The site on this target poses a mixed chemical problem. Exposed tryptophan, leucine and isoleucine side chains sit among acids, amides and arginines, so a binder has to cover greasy patches while leaving the polar groups between them with a partner or a route to water.

The target is the [ribosomal protein bS18]-alanine N-acetyltransferase of Faecalibacillus intestinalis, and the binder is a 67-residue minibinder. All the structures and outcomes here were computed, and none has been checked at the bench.

Target sequence: MSIREMKVDDLKRIVELEKDLFLSPWNEEDFIHELKENPMAGYYILEKENQIIGYIGLWFLGDQCQITTIATDRHFQGQGYASQLMEYALEKSEELHYQNVNLEVRVSNVKAIALYQKFGFKNVAVRKRYYSNGEDAYLMIKELEG

Starting binder: MERLKITKLFKFKNGTRVLGEFDPQTPFEEIIEEGLETLELVKDSEEDRERVIRFFAYVLIWGLYYQ

Modelled complex:
């Protein structure tokens, strides 16, 4: 089991996961744009037995890191794999001496919110009607010691 | 596709906190003006001013890739 950089060759599988997991999934062109044209982006996949079972997207923005997406194959949820992706993102942010890691999450996504709270993220604001279906987002932040 | 936003989030040494956001359609002039306003909050701290400048440079660069 390993975490590695996402590559264009991974995207057929990543888009399948997006469609299964999210109400407004990204398509292949969205990921290609992030991988090839966004110099602040880092996208990583979690592999188990040569199968892509999860991924995480990060934006590195000076002294803060924003998590843009984190996903685990529905069949592998509840087994600590999302936690491994989160640990990887936090380790990278700590190595870079960042001040915080932050993210938005649907207010209805109680499982994700619980995971973020376990890692020390705190709810600091509500972004009204952040998502295309009109759902609010919590803005959550984990402050780092640098 | 959900529209992604950049979160402006600072806790400065003088205790001031700022929270905001930018989306891909935010005009560059608005980003620059907000940066100047944020710098006024921390004019007595070179470290915090450098943090603000670096962050807004990334926001402007990000805007170039999403415009």
């Amino acid at each position: 089991m390993s975490i590695r950089e996402m590559k264009v060759d991974d995207l057929k599988r990543i888009v399948e996961l997006e469609k299964d997991l999210f109400l407004s999934p990204w398509n292949e062109e969205d990921f290609i744009h992030e991988l090839k044209e966004n110099p602040m982006a880092g996208y990583y996949i979690l592999e188990k037995e040569n199968q892509i079972i999860g991924y995480i997207g990060l934006w590195f923005l000076g002294d803060q890191c924003q998590i843009t997406t984190i996903a685990t194959d529905r069949h592998f949820q509840g087994q600590g794999y999302a936690s491994q992706l989160m640990e990887y993102a936090l380790e990278k942010s700590e190595e870079l001496h960042y001040q915080n890691v932050n993210l938005e999450v649907r207010v209805s996504n109680v499982k994700a919110i619980a995971l973020y709270q376990k890692f020390g993220f705190k709810n600091v604001a509500v972004r009204k009607r952040y998502y295309s279906n009109g759902e609010d987002a919590y803005l959550m932040i984990k402050e780092l010691e640098g | 596709m959900e529209r992604l936003k950049i979160t402006k989030l600072f806790k400065f040494k003088n205790g001031t906190r700022v929270l905001g956001e930018f989306d891909p359609q935010t005009p560059f002039e608005e980003i620059i003006e907000e940066g100047l306003e944020t710098l006024e909050l921390v004019k007595d701290s070179e470290e915090d001013r450098e943090r603000v400048i670096r962050f807004f440079a990334y926001v402007l660069i990000w805007g170039l890739y999403y415009q």

In the starting model, the binder's N-terminal loop lay against the target's W26 and W59, its first two strands reached toward R127, L139 and I141, and its second helix ran from D63 across to H33. Each mutant was made from the current lead, the best design up to that point, and compared with it.

## L4I

With L4I in the binder's N-terminal loop, recognition of the target was predicted to continue unaltered. Leucine packed against the target's W26, W59 and T68, and isoleucine met the same residues. The two are equally large and differ in where they branch, which this hydrophobic patch seemed to tolerate. The starting design remained the lead.

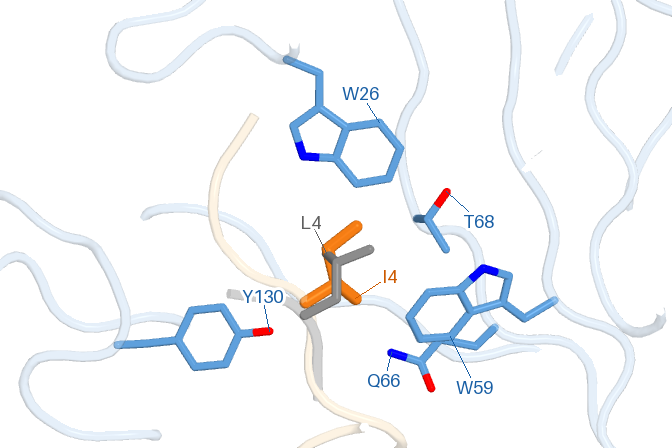
L4I beside the target's W26, W59 and T68, with the old side chain in gray, the new one in orange and target residues in blue. Dashes in these pictures mark polar contacts in a single prediction; a bond that most other predictions lack is treated as absent in the text.

## E21L

Following E21L, the target was expected to be bound about as well as by the current lead. On the binder's second strand, glutamate both lay against the target's R127 and formed a salt bridge with it. Leucine kept only the packing. The charge pair may have been worth little overall, as often happens where water competes for both partners. E21 stayed.

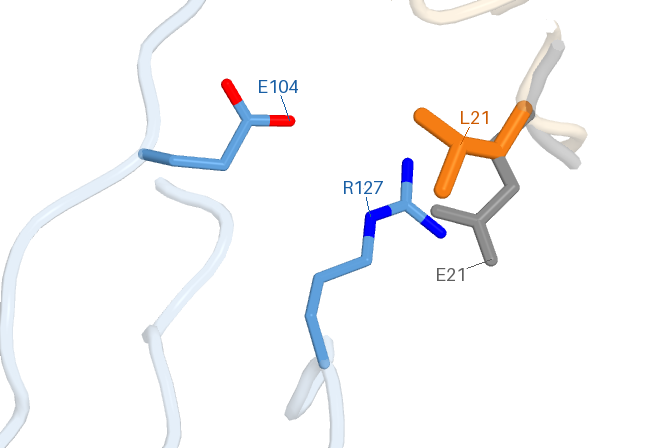
E21L with the target's E104 and R127.

## E21R

The E21R mutant had lower predicted affinity than the current lead. The model could not place it confidently, so there were no new contacts to compare with the glutamate's salt bridge. Repulsion between the new arginine and the target's R127 is a plausible cause, since a neutral residue had been tolerated here. The swap was dropped.

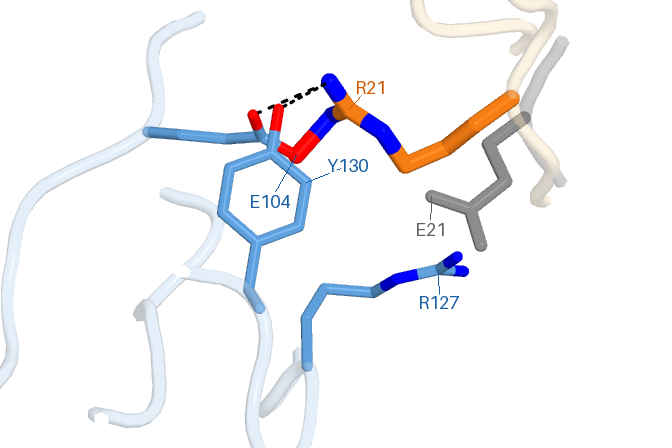
E21R with the target's E104, R127 and Y130.

## E21D

In the E21D mutant, the modelled interaction was preserved. Aspartate, although shorter than glutamate, kept the packing and the salt bridge with the target's R127, while the binder's K5 lost a backbone hydrogen bond to Y130. Position 21 thus appeared to accept an acid or a neutral residue more readily than a positive one. The lead was unchanged.

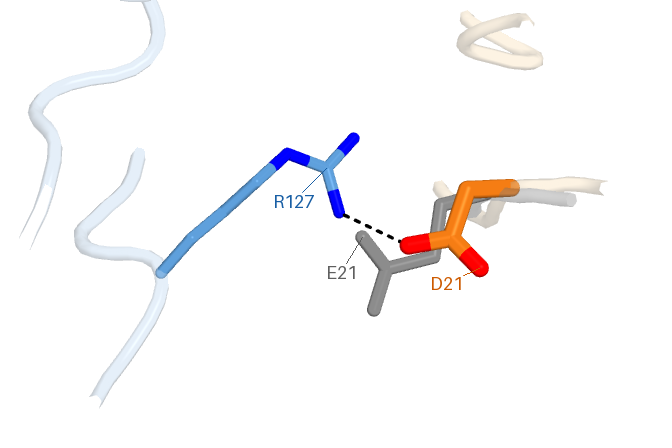
E21D next to the target's R127.

## Y58D

Making Y58D in the binder's second helix was predicted to improve recognition. Tyrosine had rested on the target's M40, L61 and G62. Aspartate still touched M40 and L61, and it added a hydrogen bond to the backbone of G62. A short polar group may suit this loop edge better than a bulky ring.

Farther away, the binder's M1 gained backbone hydrogen bonds to the target's E18, S24 and W26 as some packing around the N-terminus was lost, so the benefit may not have been purely local. This mutant became the lead.

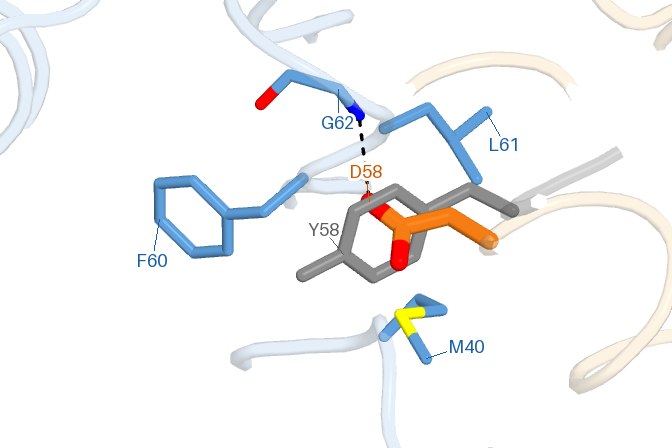
Y58D among the target's M40, F60, L61 and G62.

## L9F

After L9F, the target was expected to be bound better than by the current lead. On the binder's first strand, leucine packed against the target's I141 and made a backbone hydrogen bond to Q64. Phenylalanine kept both and also reached N100 and E143, while the binder's nearby K11 formed a salt bridge with E143. The broader ring probably covered more of the target's sheet. L9F was carried forward with Y58D.

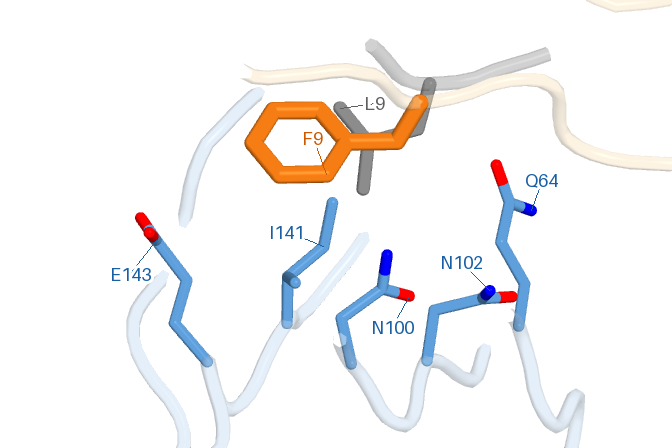
L9F with the target's Q64, N100, N102, I141 and E143.

## K8A

For K8A, computed affinity was similar to that of the current lead. The binder's lysine only grazed the target's Q64, as did alanine, so trimming it removed little from the interface. Neighboring side chains in a strand point opposite ways, which may be why position 8 mattered less than position 9. K8 was retained.

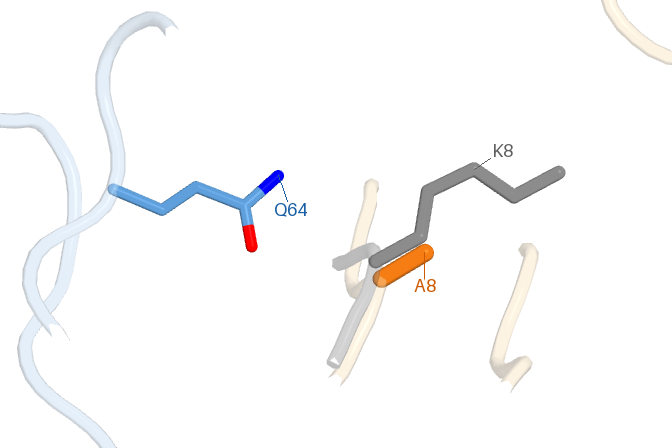
K8A near the target's Q64.

## Y65S

In the Y65S mutant, the predicted interaction was greatly strengthened. Near the end of the binder's second helix, tyrosine had leaned on the target's E37 and P39. Serine gave up that packing and hydrogen-bonded to H33 through both its side chain and its backbone. A small hydroxyl-bearing residue may have let the helix settle more comfortably against the histidine.

At the other end of the binder, R3 picked up a salt bridge with the target's E18, packing on W26 and a hydrogen bond to T69, though K5 and W62 lost contacts with the target's Y130 and N38. The gain therefore cannot be assigned to H33 alone. Y65S joined the lead.

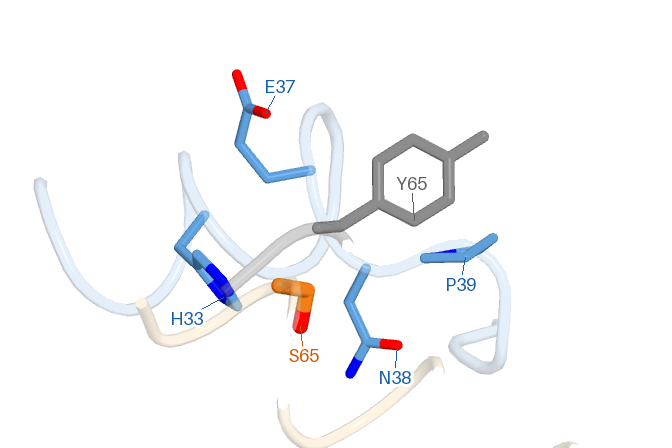
Y65S with the target's H33, E37, N38 and P39.

## D58Q

With D58Q, recognition was predicted to deteriorate. Glutamine kept the hydrogen bond to the backbone of the target's G62 and the packing on M40, but no longer touched L61. The binder's R3 also lost its contacts with E18, W26 and T69. Evidently the G62 bond was not enough: since aspartate outdid both tyrosine and glutamine, its compactness or its charge may have been what counted. D58 stayed.

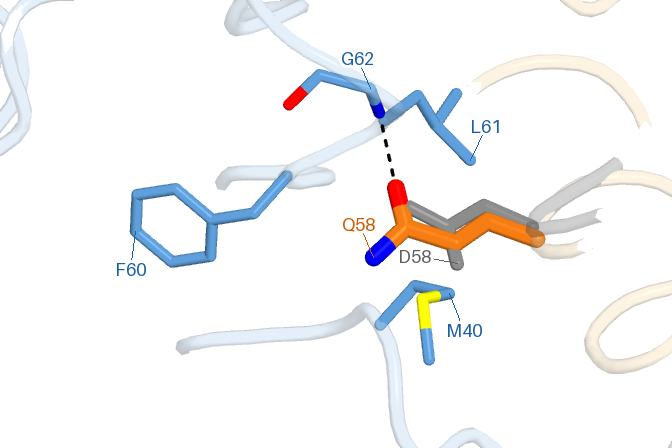
D58Q among the target's M40, F60, L61 and G62.

## R51N

Following R51N, the target was expected to be bound worse than by the current lead. Arginine reached from the binder's second helix to form a salt bridge with the target's D63, whereas the short, neutral asparagine hardly met it. The binder's T7 and L19 also lost packing on N102 and L139. This charge pair seemed to matter more than the one at position 21, and R51 was kept.

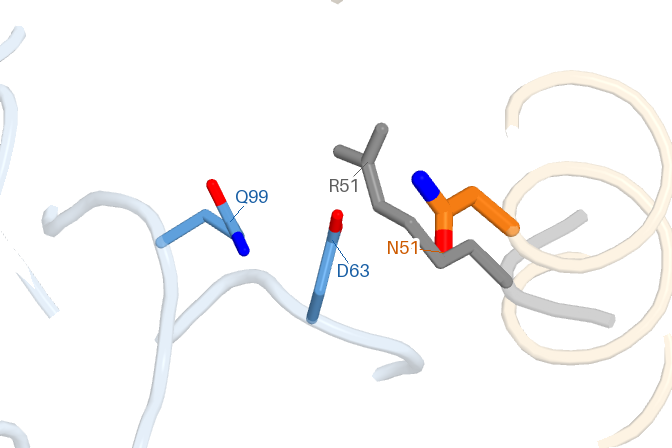
R51N with the target's D63 and Q99.

## F55I

The F55I mutant had far lower predicted affinity than the current lead. Phenylalanine, a helical turn along from R51, packed against the target's L61 and Q64. Isoleucine merely brushed G62, D63 and Q64. It is hydrophobic too, but probably lacked the reach and flat face to fill the space, and its branching close to the backbone is less comfortable in a helix. The swap was discarded.

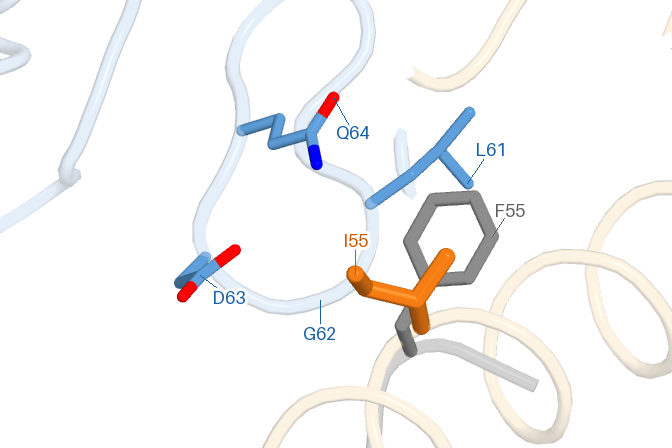
F55I facing the target's L61, G62, D63 and Q64.

## I6V

In the I6V mutant, the modelled interaction was strengthened. On the binder's first strand, valine packed against the target's W59 and L61 just as isoleucine had, and the binder's W62 gained contact with L61. Removing a methylene may have eased crowding in this hydrophobic cluster, though the contacts changed too little to settle the reason. I6V was added to the lead.

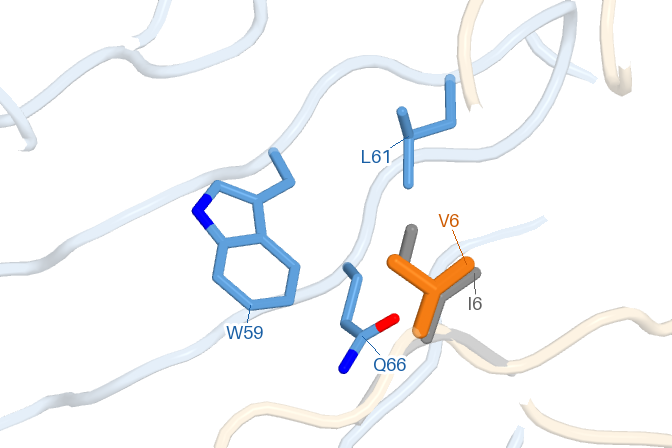
I6V against the target's W59, L61 and Q66.

## F55Y

Making F55Y was predicted to leave recognition essentially unaltered. Tyrosine reproduced phenylalanine's packing on the target's L61 and Q64, and its hydroxyl found no new partner. Set beside the isoleucine result, this suggested that the aromatic ring was the useful feature at binder position 55. The lead kept F55.

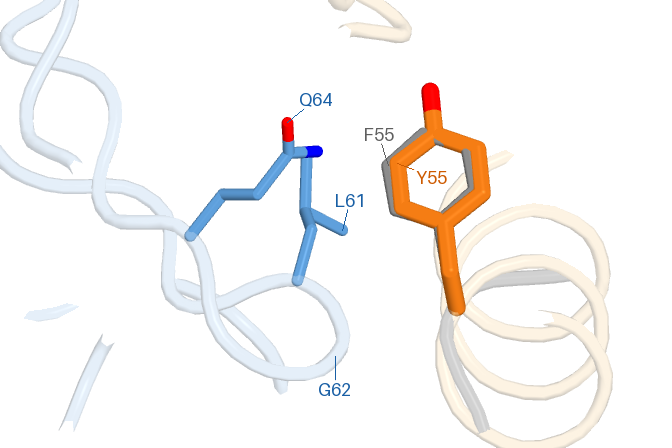
F55Y with the target's L61, G62 and Q64.

## R54K

After R54K, the target was expected to be bound as well as by the current lead. Arginine, on the binder's second helix, scarcely reached the target's G62, while lysine packed against it. Elsewhere, the binder's E2 lost its salt bridge with R106. Either long, positive side chain seemed acceptable at this edge of the interface, and R54 remained.

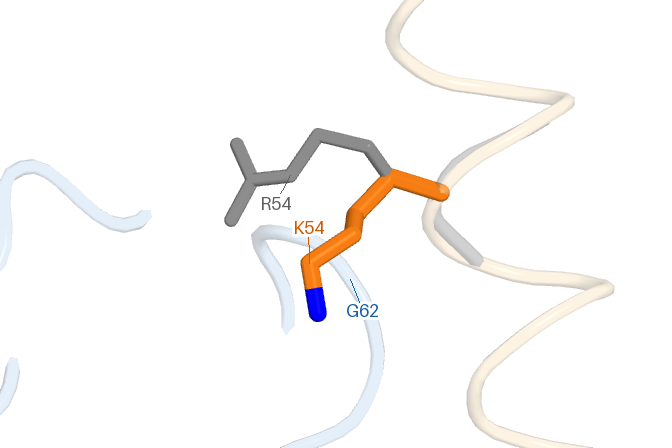
R54K beside the target's G62.

## F55I with V6 in place

Made on the lead that now carried V6, F55I gave far lower computed affinity. Once more, phenylalanine's packing on the target's L61 and Q64 gave way to glancing contact with G62, D63 and Q64. The binder's T7, L19 and I61 also lost packing on N102, L139 and P39. Seeing the large penalty on both backgrounds reinforced the case for a ring here, and F55 stayed.

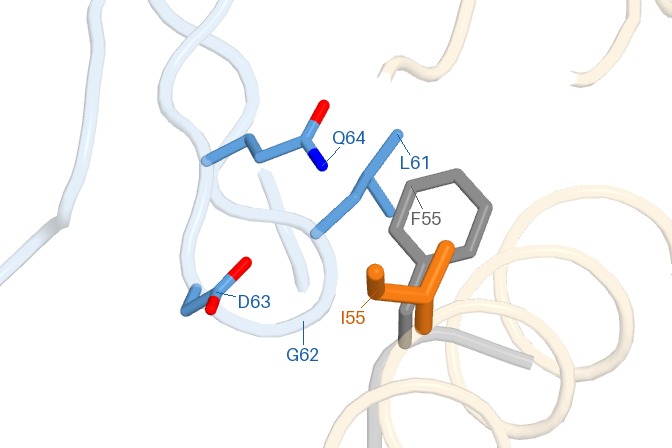
F55I in the V6 design, with the target's L61, G62, D63 and Q64.

## F9W

In the F9W mutant, the predicted interaction was preserved. In the current lead, phenylalanine packed on the target's I141 and made a backbone hydrogen bond to Q64. Tryptophan kept these, reached V124 and hydrogen-bonded to E143, but the binder's K11 lost its salt bridge to that same glutamate. The gains and the loss may have cancelled. F9 was retained.

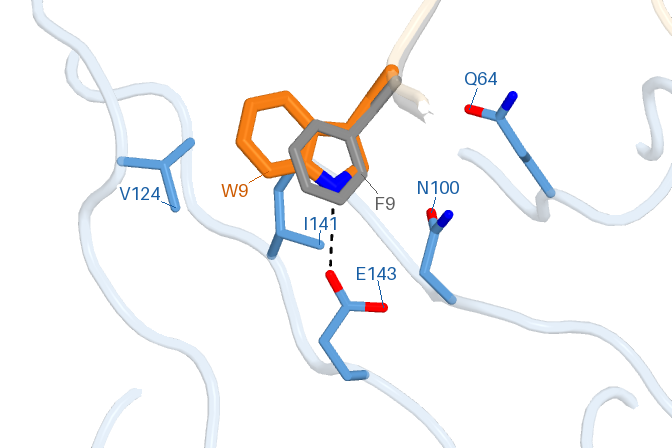
F9W with the target's Q64, N100, V124, I141 and E143.

## R3K

With R3K, recognition was predicted to continue much as before. In the model of the current lead, this arginine in the binder's N-terminal loop no longer made its earlier contacts and only skimmed the target's Y130. Lysine did likewise, so there seemed to be little for the swap to disturb. It was not adopted.

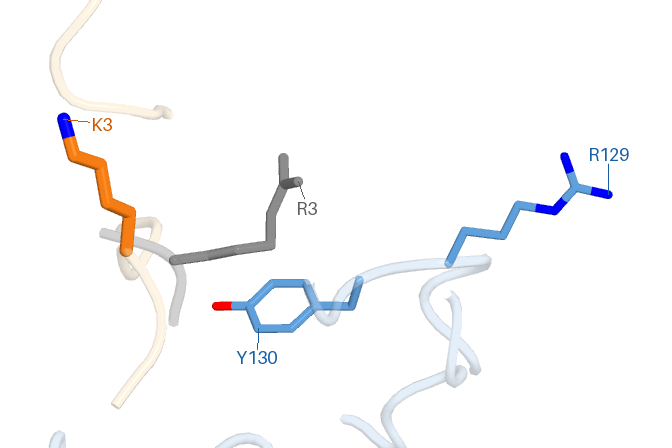
R3K near the target's R129 and Y130.

## R3M

Following R3M, the target was expected to be bound about as well as by the current lead. Methionine, like arginine, made only faint contact with the target's Y130. Removing the charge had no clear cost, suggesting that the salt bridge seen earlier between the binder's R3 and the target's E18 was not a dependable anchor. The lead was unchanged.

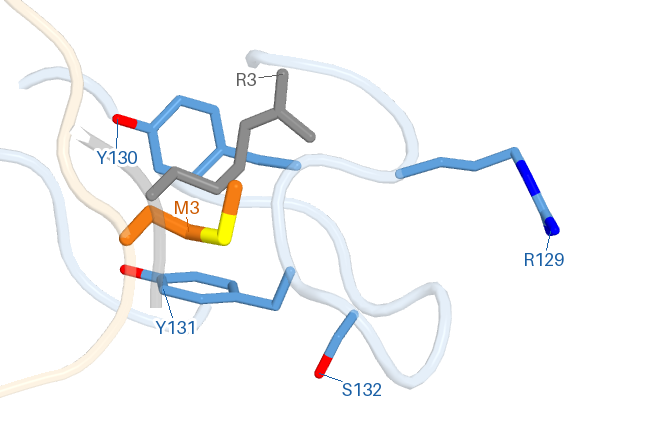
R3M with the target's R129, Y130, Y131 and S132.

## What this target wants from a binder

The best design overall was I6V+L9F+Y58D+Y65S. Its interface was modelled with confidence, and it was predicted to bind far better than the starting design.

Final binder: MERLKVTKFFKFKNGTRVLGEFDPQTPFEEIIEEGLETLELVKDSEEDRERVIRFFADVLIWGLSYQ

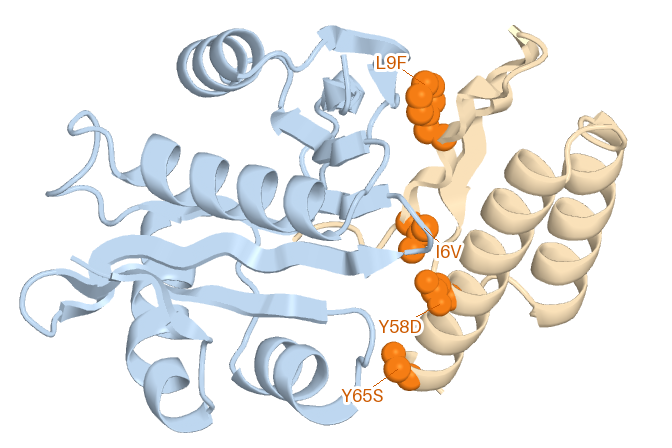
The whole final complex, with the target in pale blue, the binder in pale orange and the side chains that differ from the start as orange spheres.

The predictions favor a hydrophobic center over the target's W26, W59 and L61, supplied by the binder's L4, V6, F55 and W62. Position 55 called for an aromatic ring, either phenylalanine or tyrosine. Valine was preferred to isoleucine at position 6, while leucine and isoleucine served equally at 4. At position 9, over the target's I141, phenylalanine improved on leucine and tryptophan added nothing further.

Along the second helix, the predictions favor well-placed polar residues: arginine at 51 to reach the target's D63, aspartate at 58 by the G62 backbone, and serine at 65 beside H33, which brought the largest gain. Binder positions 3, 8 and 54 tolerated the swaps tried. E2, K5, T7 and Y66 made hydrogen bonds to the target in both the starting and final models, but were never varied, so their worth is unknown.

The choices to avoid, on these predictions, are isoleucine at 55, asparagine at 51, tyrosine or glutamine at 58, tyrosine at 65, and arginine at 21, where the binder faces the target's own R127.